The target is a Hedgehog/Intein (Hint) domain-containing protein from Pseudorhodobacter.

Target sequence: MREEKIALKWIDSKSKFDVSLTHCRHISKRRRMQGSRKAHTMTQNADTIDRTETTLTNGLVAGTTVLTLSGEMPVEYISVGDRIITRSGARAVKAVRSAVMPSAKLVCISASALGVEQPEEDMRVAPDQGIHIRDWRAKALKGVAQAVIPAKELADGEYIRVETALGVCLYSLEFDGAEVIYANGVEVTCAPASVSA

Starting nanobody, numbered sequentially along the chain: EVQLVESGGGLVQPGGSLRLSCAASGFTISDYLMSWVRQAPGKGLEWIGRIFPLGTTDYNPSLESLVTISRDNSKNTLYLQMNSLRAEDTATYYCARTVWAYGGPLGGGMSYWGQGTTVTVSS

Structure prediction before any mutation:
């Protein structure tokens, strides 16, 4: 029995680390619609990123898709006023916070690690990003039927991992109240907008 | 190379207590979900419990009052404390590096496991 390997995993782990450095200059194309009436190009103006922070402890990595009324959209393209599908209905974004971090710890969640197509593909979030868990994992970790659990607490080291990444662009969406949105098919929490929104 | 080496098994009298150890090498134990399982003679594997990277523990409900899982990250070692031992606790005990994605308490599977340490509870 010493050499018996009960490896139930079929994974190719190299594809899970395709956290490429992308420039946070991916820009909102809706903030200045008057100035871009003929624009088929996305504006690269950093002024469309409403609240640039030095660091964020919650948030979604650039490239993460969020379900909106217009379909799935990368989080870096979401602007104040965009209507996002939430558990409480469609809600307008009140603030977008962003950070460019030369080095950050991220939680990498492998495709389907939290349920069928949850996430739909490998997903990366800040360690304190709240994940709304409504299955047996909430009972296992918190003794309740459903809970908001920081992504770092879901780690198993293999399919849900804390890893350091370089050149990370993080985005945090804020609404009038606390909301749950769909990022890559996963329910993630968003805080109410702060007073500076 | 990932290795897990269990120790601390042996003969113990009913009602006694025992602490098993699992020395890990080739990886940092606090980065992974670690579990204890056991196999009584002629029986299948029984999950005992697990410890998450951040230290949260989760136990088989039928054993929850009898066992405690802990670790010493500075020694890269996992522990299983067992109390009030009975003859039915006679088994080979394994530590394992496990996952919890895709399933219930044992549904994620065991990526690596040790050779086991045998505990015999004799009356």

All structures and effects described here are computed predictions and may not match real binding.

Do the replacements D58Y and W100Y improve the starting nanobody's predicted affinity?

Result: No, predicted affinity drops sharply, and the mutant cannot be placed reliably on the target. In the starting design, CDR3's W100 lies against target W136, R137, L141, L154 and D156, with hydrogen bonds to the last two, while CDR2's D58 only grazes target A140. Position 100 is the likelier culprit, but the pair does not isolate it. The starting design remains the template, the best design so far and the basis for the next mutant.

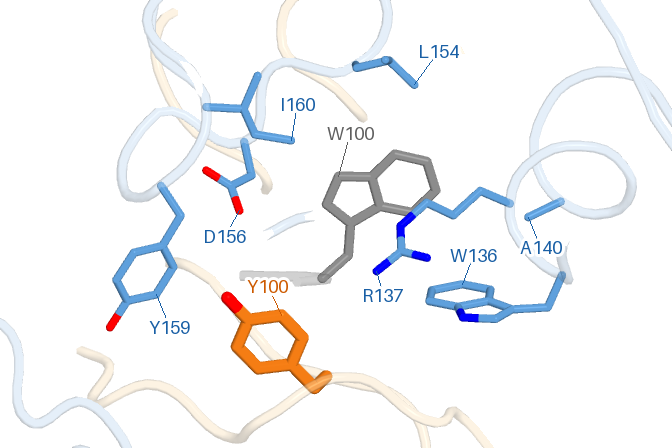
W100Y laid onto the template's pose near target W136, R137, L154 and D156, with the old side chain gray, the new one orange and target residues blue. Only one of the repeated predictions is pictured each time, with dashes for its possible hydrogen bonds; the discussion ignores those that don't recur across predictions.

Is modelled binding increased, decreased or unchanged by G107A and G109R in CDR3?

Result: Essentially unchanged. Neither glycine has a lasting contact with the target, nor does A107. The pose shifts and R109 reaches target L8, but the added contact brings no clear benefit, so neither replacement is kept.

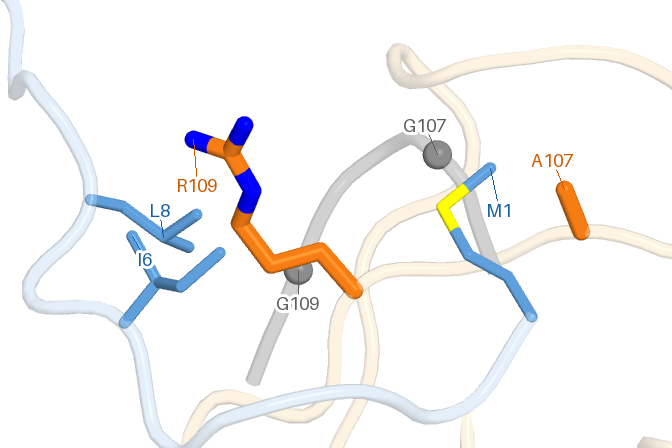
G107A and G109R, with target M1, I6 and L8.

Say we put L33D and G104D into the binder. Is the prediction a gain, a loss or no real change?

Result: A large loss, with no dependable pose, and the pair is dropped. CDR1's L33 rests on target D156, their backbones joined by a hydrogen bond, and CDR3's G104 skims target W136. An aspartate beside target D156 could be repelled, though losing glycine's flexibility at 104 may also matter.

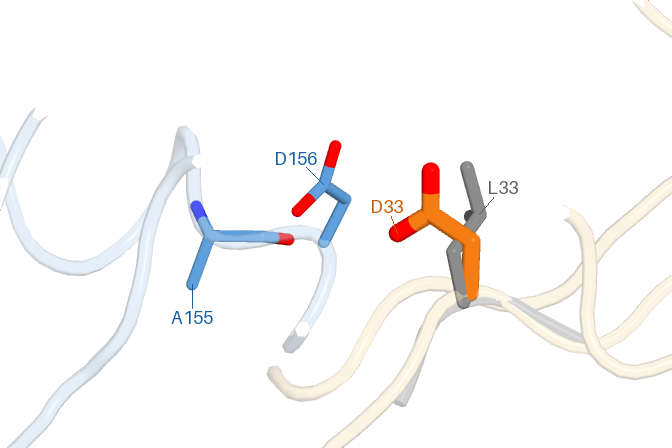
L33D laid onto the template's pose, beside target A155 and D156.

If you tried P105S in CDR3, what outcome would you anticipate?

Result: A steep decline in predicted binding, so proline stays. P105 has no consistent target partner, yet the mutant finds no convincing pose. Contacts do not explain this; perhaps the rigid ring holds the loop in shape.

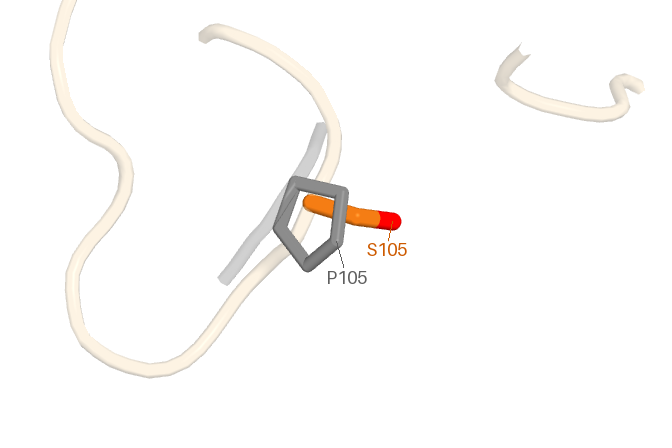
P105S, with no target residue near enough to draw.

Do Y32H and L33M in CDR1 reduce the binder's predicted hold on the target?

Result: No, the predicted hold becomes firmer, and this mutant becomes the template. Y32 lay against target G157, whereas H32 only brushes target D156, G157 and E158. M33 retains the packing and backbone hydrogen bond with target D156.

The pose also shifts, rearranging CDR2's contacts. Binder F52 moves from target L141 to E153, binder L54 moves from target E153 to P127, binder P53 gains target V162, and binder T56 leaves target L141. A smaller ring and a more flexible neighbor may let the loops settle better, but neither replacement can be credited alone.

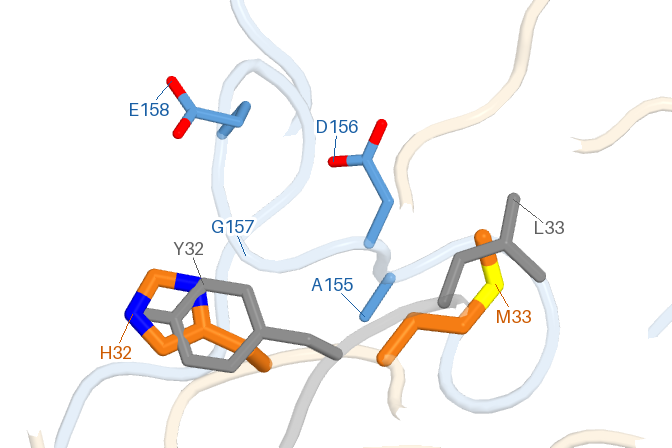
Y32H and L33M, with target A155, D156, G157 and E158.

Are F52H and T56K in CDR2 expected to enhance or reduce affinity?

Result: They are expected to reduce it greatly, and are not kept. Both positions still lie against target E153, and H52 adds hydrogen bonds to the target backbone at E153 and A155. As the pose shifts, binder V99 gains target Y159 but binder P53 loses target V162. The new polar bonds may not repay the cost of shedding water.

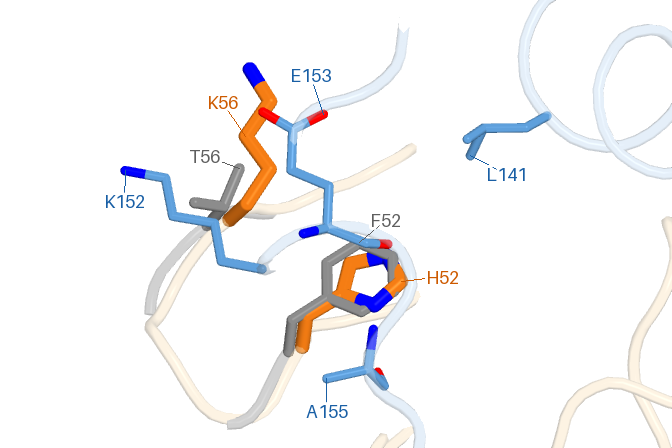
F52H and T56K, with target L141, K152, E153 and A155.

Can you tell whether Y102G and M110K in CDR3 improve predicted affinity?

Result: They do not; it falls sharply, and the template stands. Binder Y102 rests on target W136, which glycine scarcely reaches. M110 has no regular partner, and K110 only grazes target E158. The pose shifts, bringing binder H32 against target G157. Lost packing on the tryptophan is a plausible cause, but the lysine may contribute.

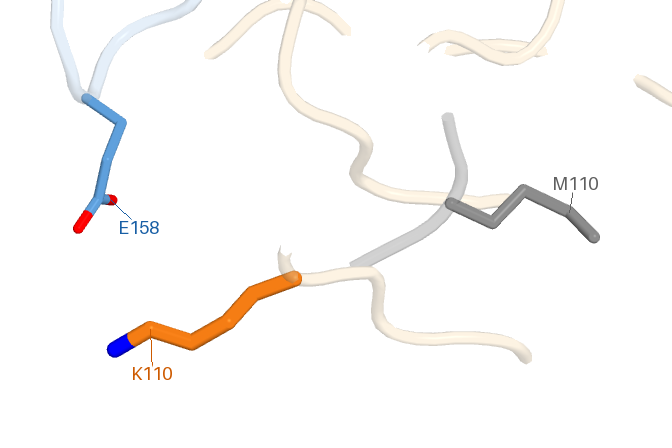
M110K near target E158, with the template laid onto the mutant's pose.

How would you classify computed binding after R97E: increased, decreased or unchanged?

Result: Greatly decreased, so arginine stays. At the base of CDR3, R97 forms a salt bridge with target E158. E97 makes no stable contact, and the binder takes a different pose. Reversing the charge probably turns an anchoring attraction into repulsion.

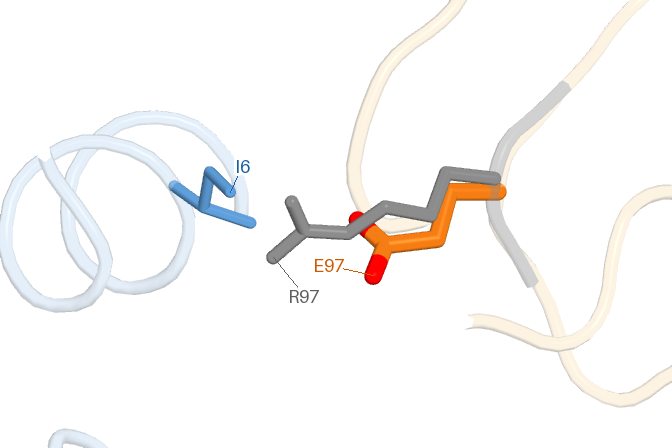
R97E and target I6, with the template laid onto the mutant's pose.

Say we engineer P53L into CDR2. Gain, loss or no real change in predicted binding?

Result: A loss, and proline is retained. P53 fits against target A155 and V162, while L53 meets target A155 and D156 in a different pose. Both side chains are nonpolar, so proline's compact shape or backbone restraint may be what suits this spot.

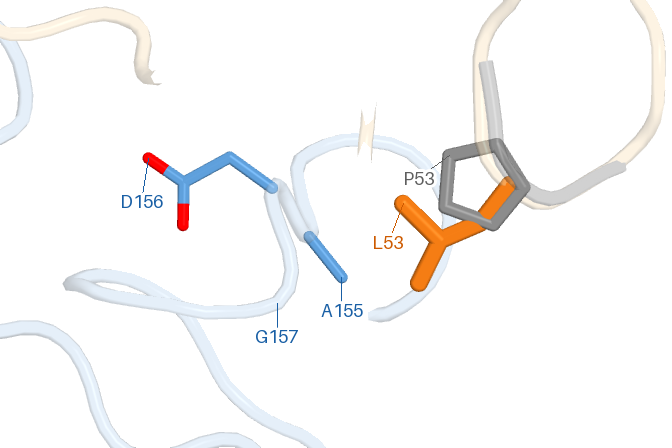
P53L near target A155, D156 and G157, with the template laid onto the mutant's pose.

What would you anticipate from Y102M in CDR3?

Result: Essentially no change in modelled binding, and the template keeps tyrosine. Methionine lies against target W136 as tyrosine does, suggesting that this contact needs neither an aromatic ring nor a hydroxyl from the binder.

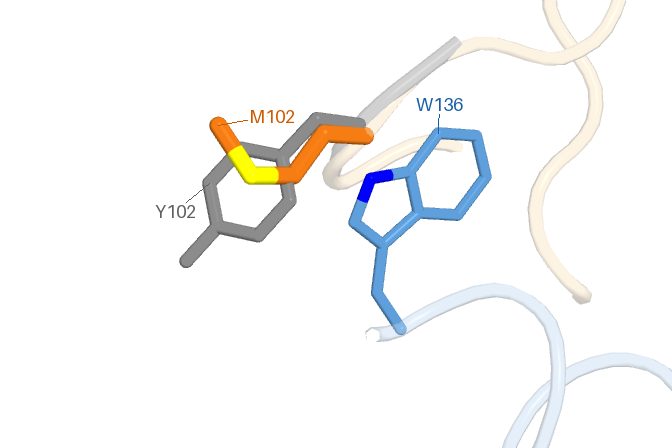
Y102M beside target W136.

Do F52I in CDR2 and M110V in CDR3 loosen the binder's predicted hold?

Result: Yes, the predicted hold is much reduced, and both are discarded. I52 keeps phenylalanine's contact with target E153, and V110, unlike methionine, lightly touches target L8. In the shifted pose, binder P53 and V99 gain target D156 and Y159 respectively, but binder P53 and L54 both lose target V162, and L54 also loses target P127. Giving up that nonpolar patch may explain the drop, whichever replacement causes it.

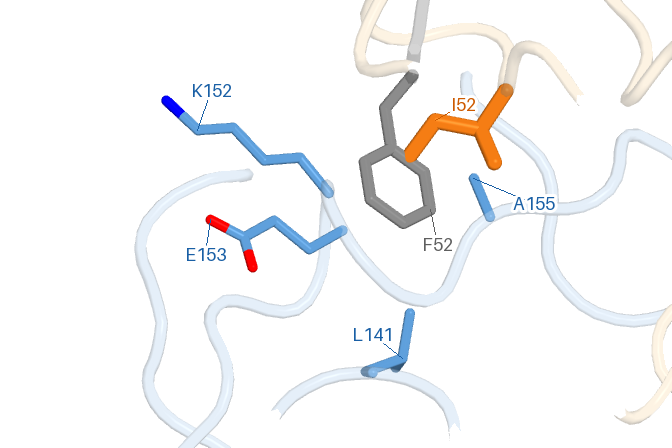
F52I, with target L141, K152, E153 and A155.

Is T56R in CDR2 expected to be affinity-enhancing or affinity-reducing?

Result: Expected to be strongly reducing, so threonine stays. T56 sits against target E153. R56 instead lies along target L141 and hydrogen-bonds to its backbone, bringing a positive charge close to target K142. The pose shifts: binder F52 and V99 gain target L141 and Y159, while binder P53 and L54 lose target V162 and P127, respectively. Both repulsion and lost packing may count against it.

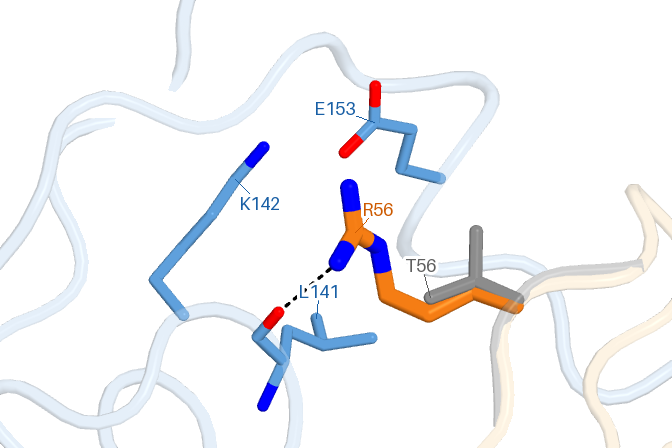
T56R near target L141, K142 and E153, with the template laid onto the mutant's pose.

Does M110Y in CDR3 improve computed affinity?

Result: No, computed affinity drops, and methionine remains. Neither side chain consistently touches the target, although binder V99 gains a contact with target Y159. The contacts leave the decline unexplained.

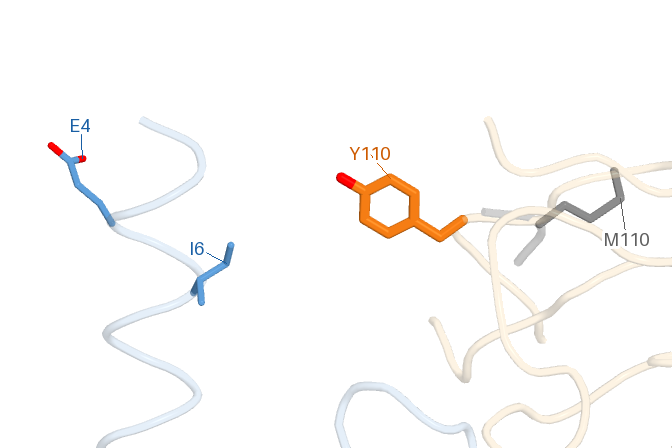
M110Y, with target E4 and I6.

Would you class predicted binding with G107R in CDR3 as increased, decreased or unchanged?

Result: Greatly decreased, and the template stands. G107 lightly touches target W136 and A140, whereas R107 finds no lasting partner and the pose shifts. Alanine is tolerated here alongside G109R in the earlier template, so arginine's bulk or charge seems a likelier problem than the absence of glycine.

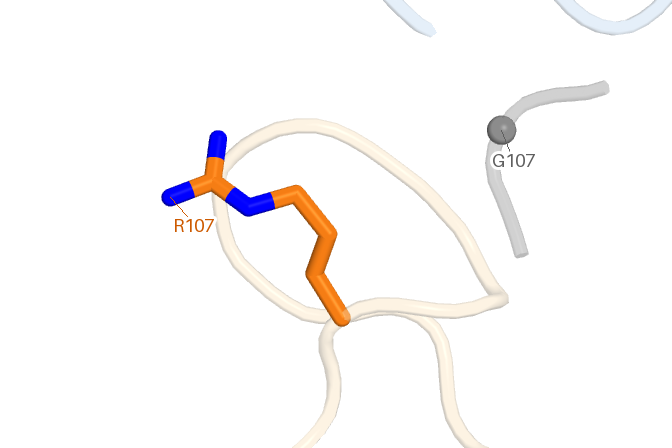
G107R, with the template laid onto the mutant's pose and no target residue near enough to draw.

Suppose CDR3 carries V99L and Y102F. Gain, loss or no real change in modelled binding?

Result: A large loss, and neither is carried forward. Like valine, L99 lies against target D156 and E158, but F102 lacks tyrosine's contact with target W136. The pose shifts and binder H32 meets target G157. Since methionine serves at 102, the missing hydroxyl is an unlikely sole cause; the larger leucine may displace the loop.

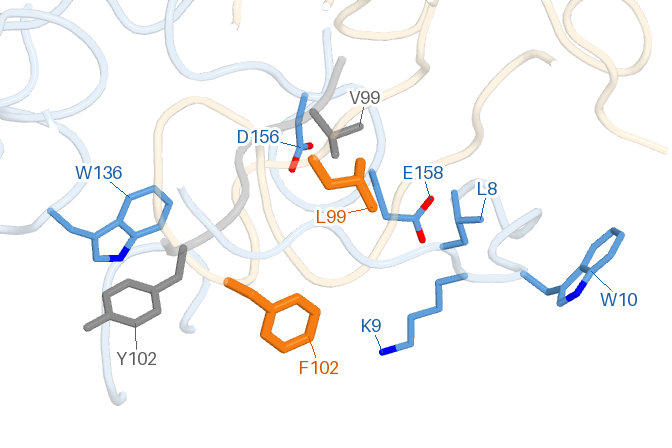
V99L and Y102F, with target residues including W136, D156 and E158.

If you tried W100L in CDR3, what outcome would you expect?

Result: An improvement in predicted binding, and the mutant becomes the template. Leucine gives up tryptophan's packing against target W136, R137 and D156 and its hydrogen bond to the target L154 backbone. Binder L54 also loses target K152. However, L100 still nestles against target L141 and L154, and its backbone still bonds to target D156. A smaller aliphatic side chain may fit these target leucines more comfortably, even with fewer contacts.

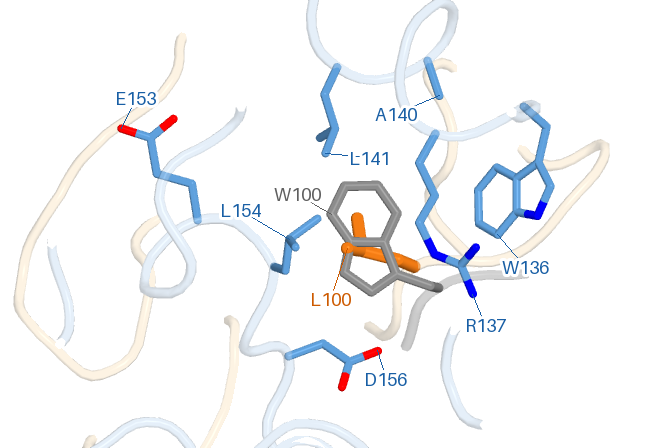
W100L, with target residues including W136, R137, L141, L154 and D156.

The best design overall carries Y32H, L33M and W100L. It has a confidently modelled interface and is predicted to bind far better than the starting nanobody.

Final sequence: EVQLVESGGGLVQPGGSLRLSCAASGFTISDHMMSWVRQAPGKGLEWIGRIFPLGTTDYNPSLESLVTISRDNSKNTLYLQMNSLRAEDTATYYCARTVLAYGGPLGGGMSYWGQGTTVTVSS

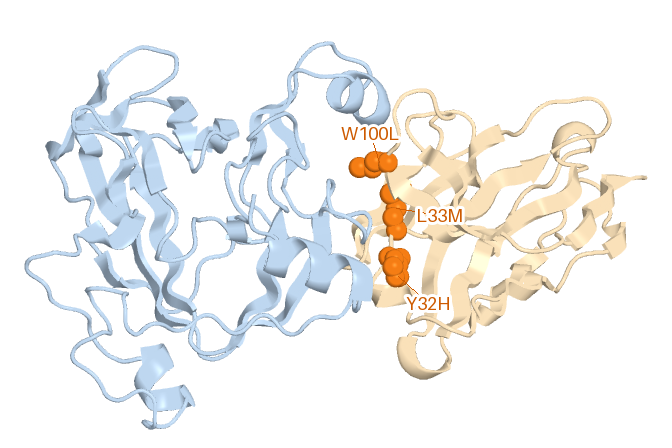
The final complex, with the target pale blue, the binder pale orange and side chains that differ from the start as orange spheres.

Against this target, the predictions favor a binder that grips the loop from E153 to E158. Target D156 takes hydrogen bonds from the binder's backbone at 33 and 100, target E158 pairs with binder R97, and binder V99 lies against both acidic residues. Leucine is preferred to tryptophan at binder position 100, facing target L141 and L154, while tyrosine or methionine at 102 can cover target W136. In CDR1, H32 and M33 are favored as a pair. In CDR2, the predictions favor P53 and L54 on the nonpolar patch of target A155, V162 and P127, with F52 and a small T56 beside target E153.

The predictions argue against reversing the charge at binder position 97, placing arginine at 56 or 107, and making the replacements P53L, P105S or M110Y. An acidic residue at 33 is also suspect, though tested only in a pair. Overall, they favor a well-seated set of loops over extra contacts or hydrogen bonds.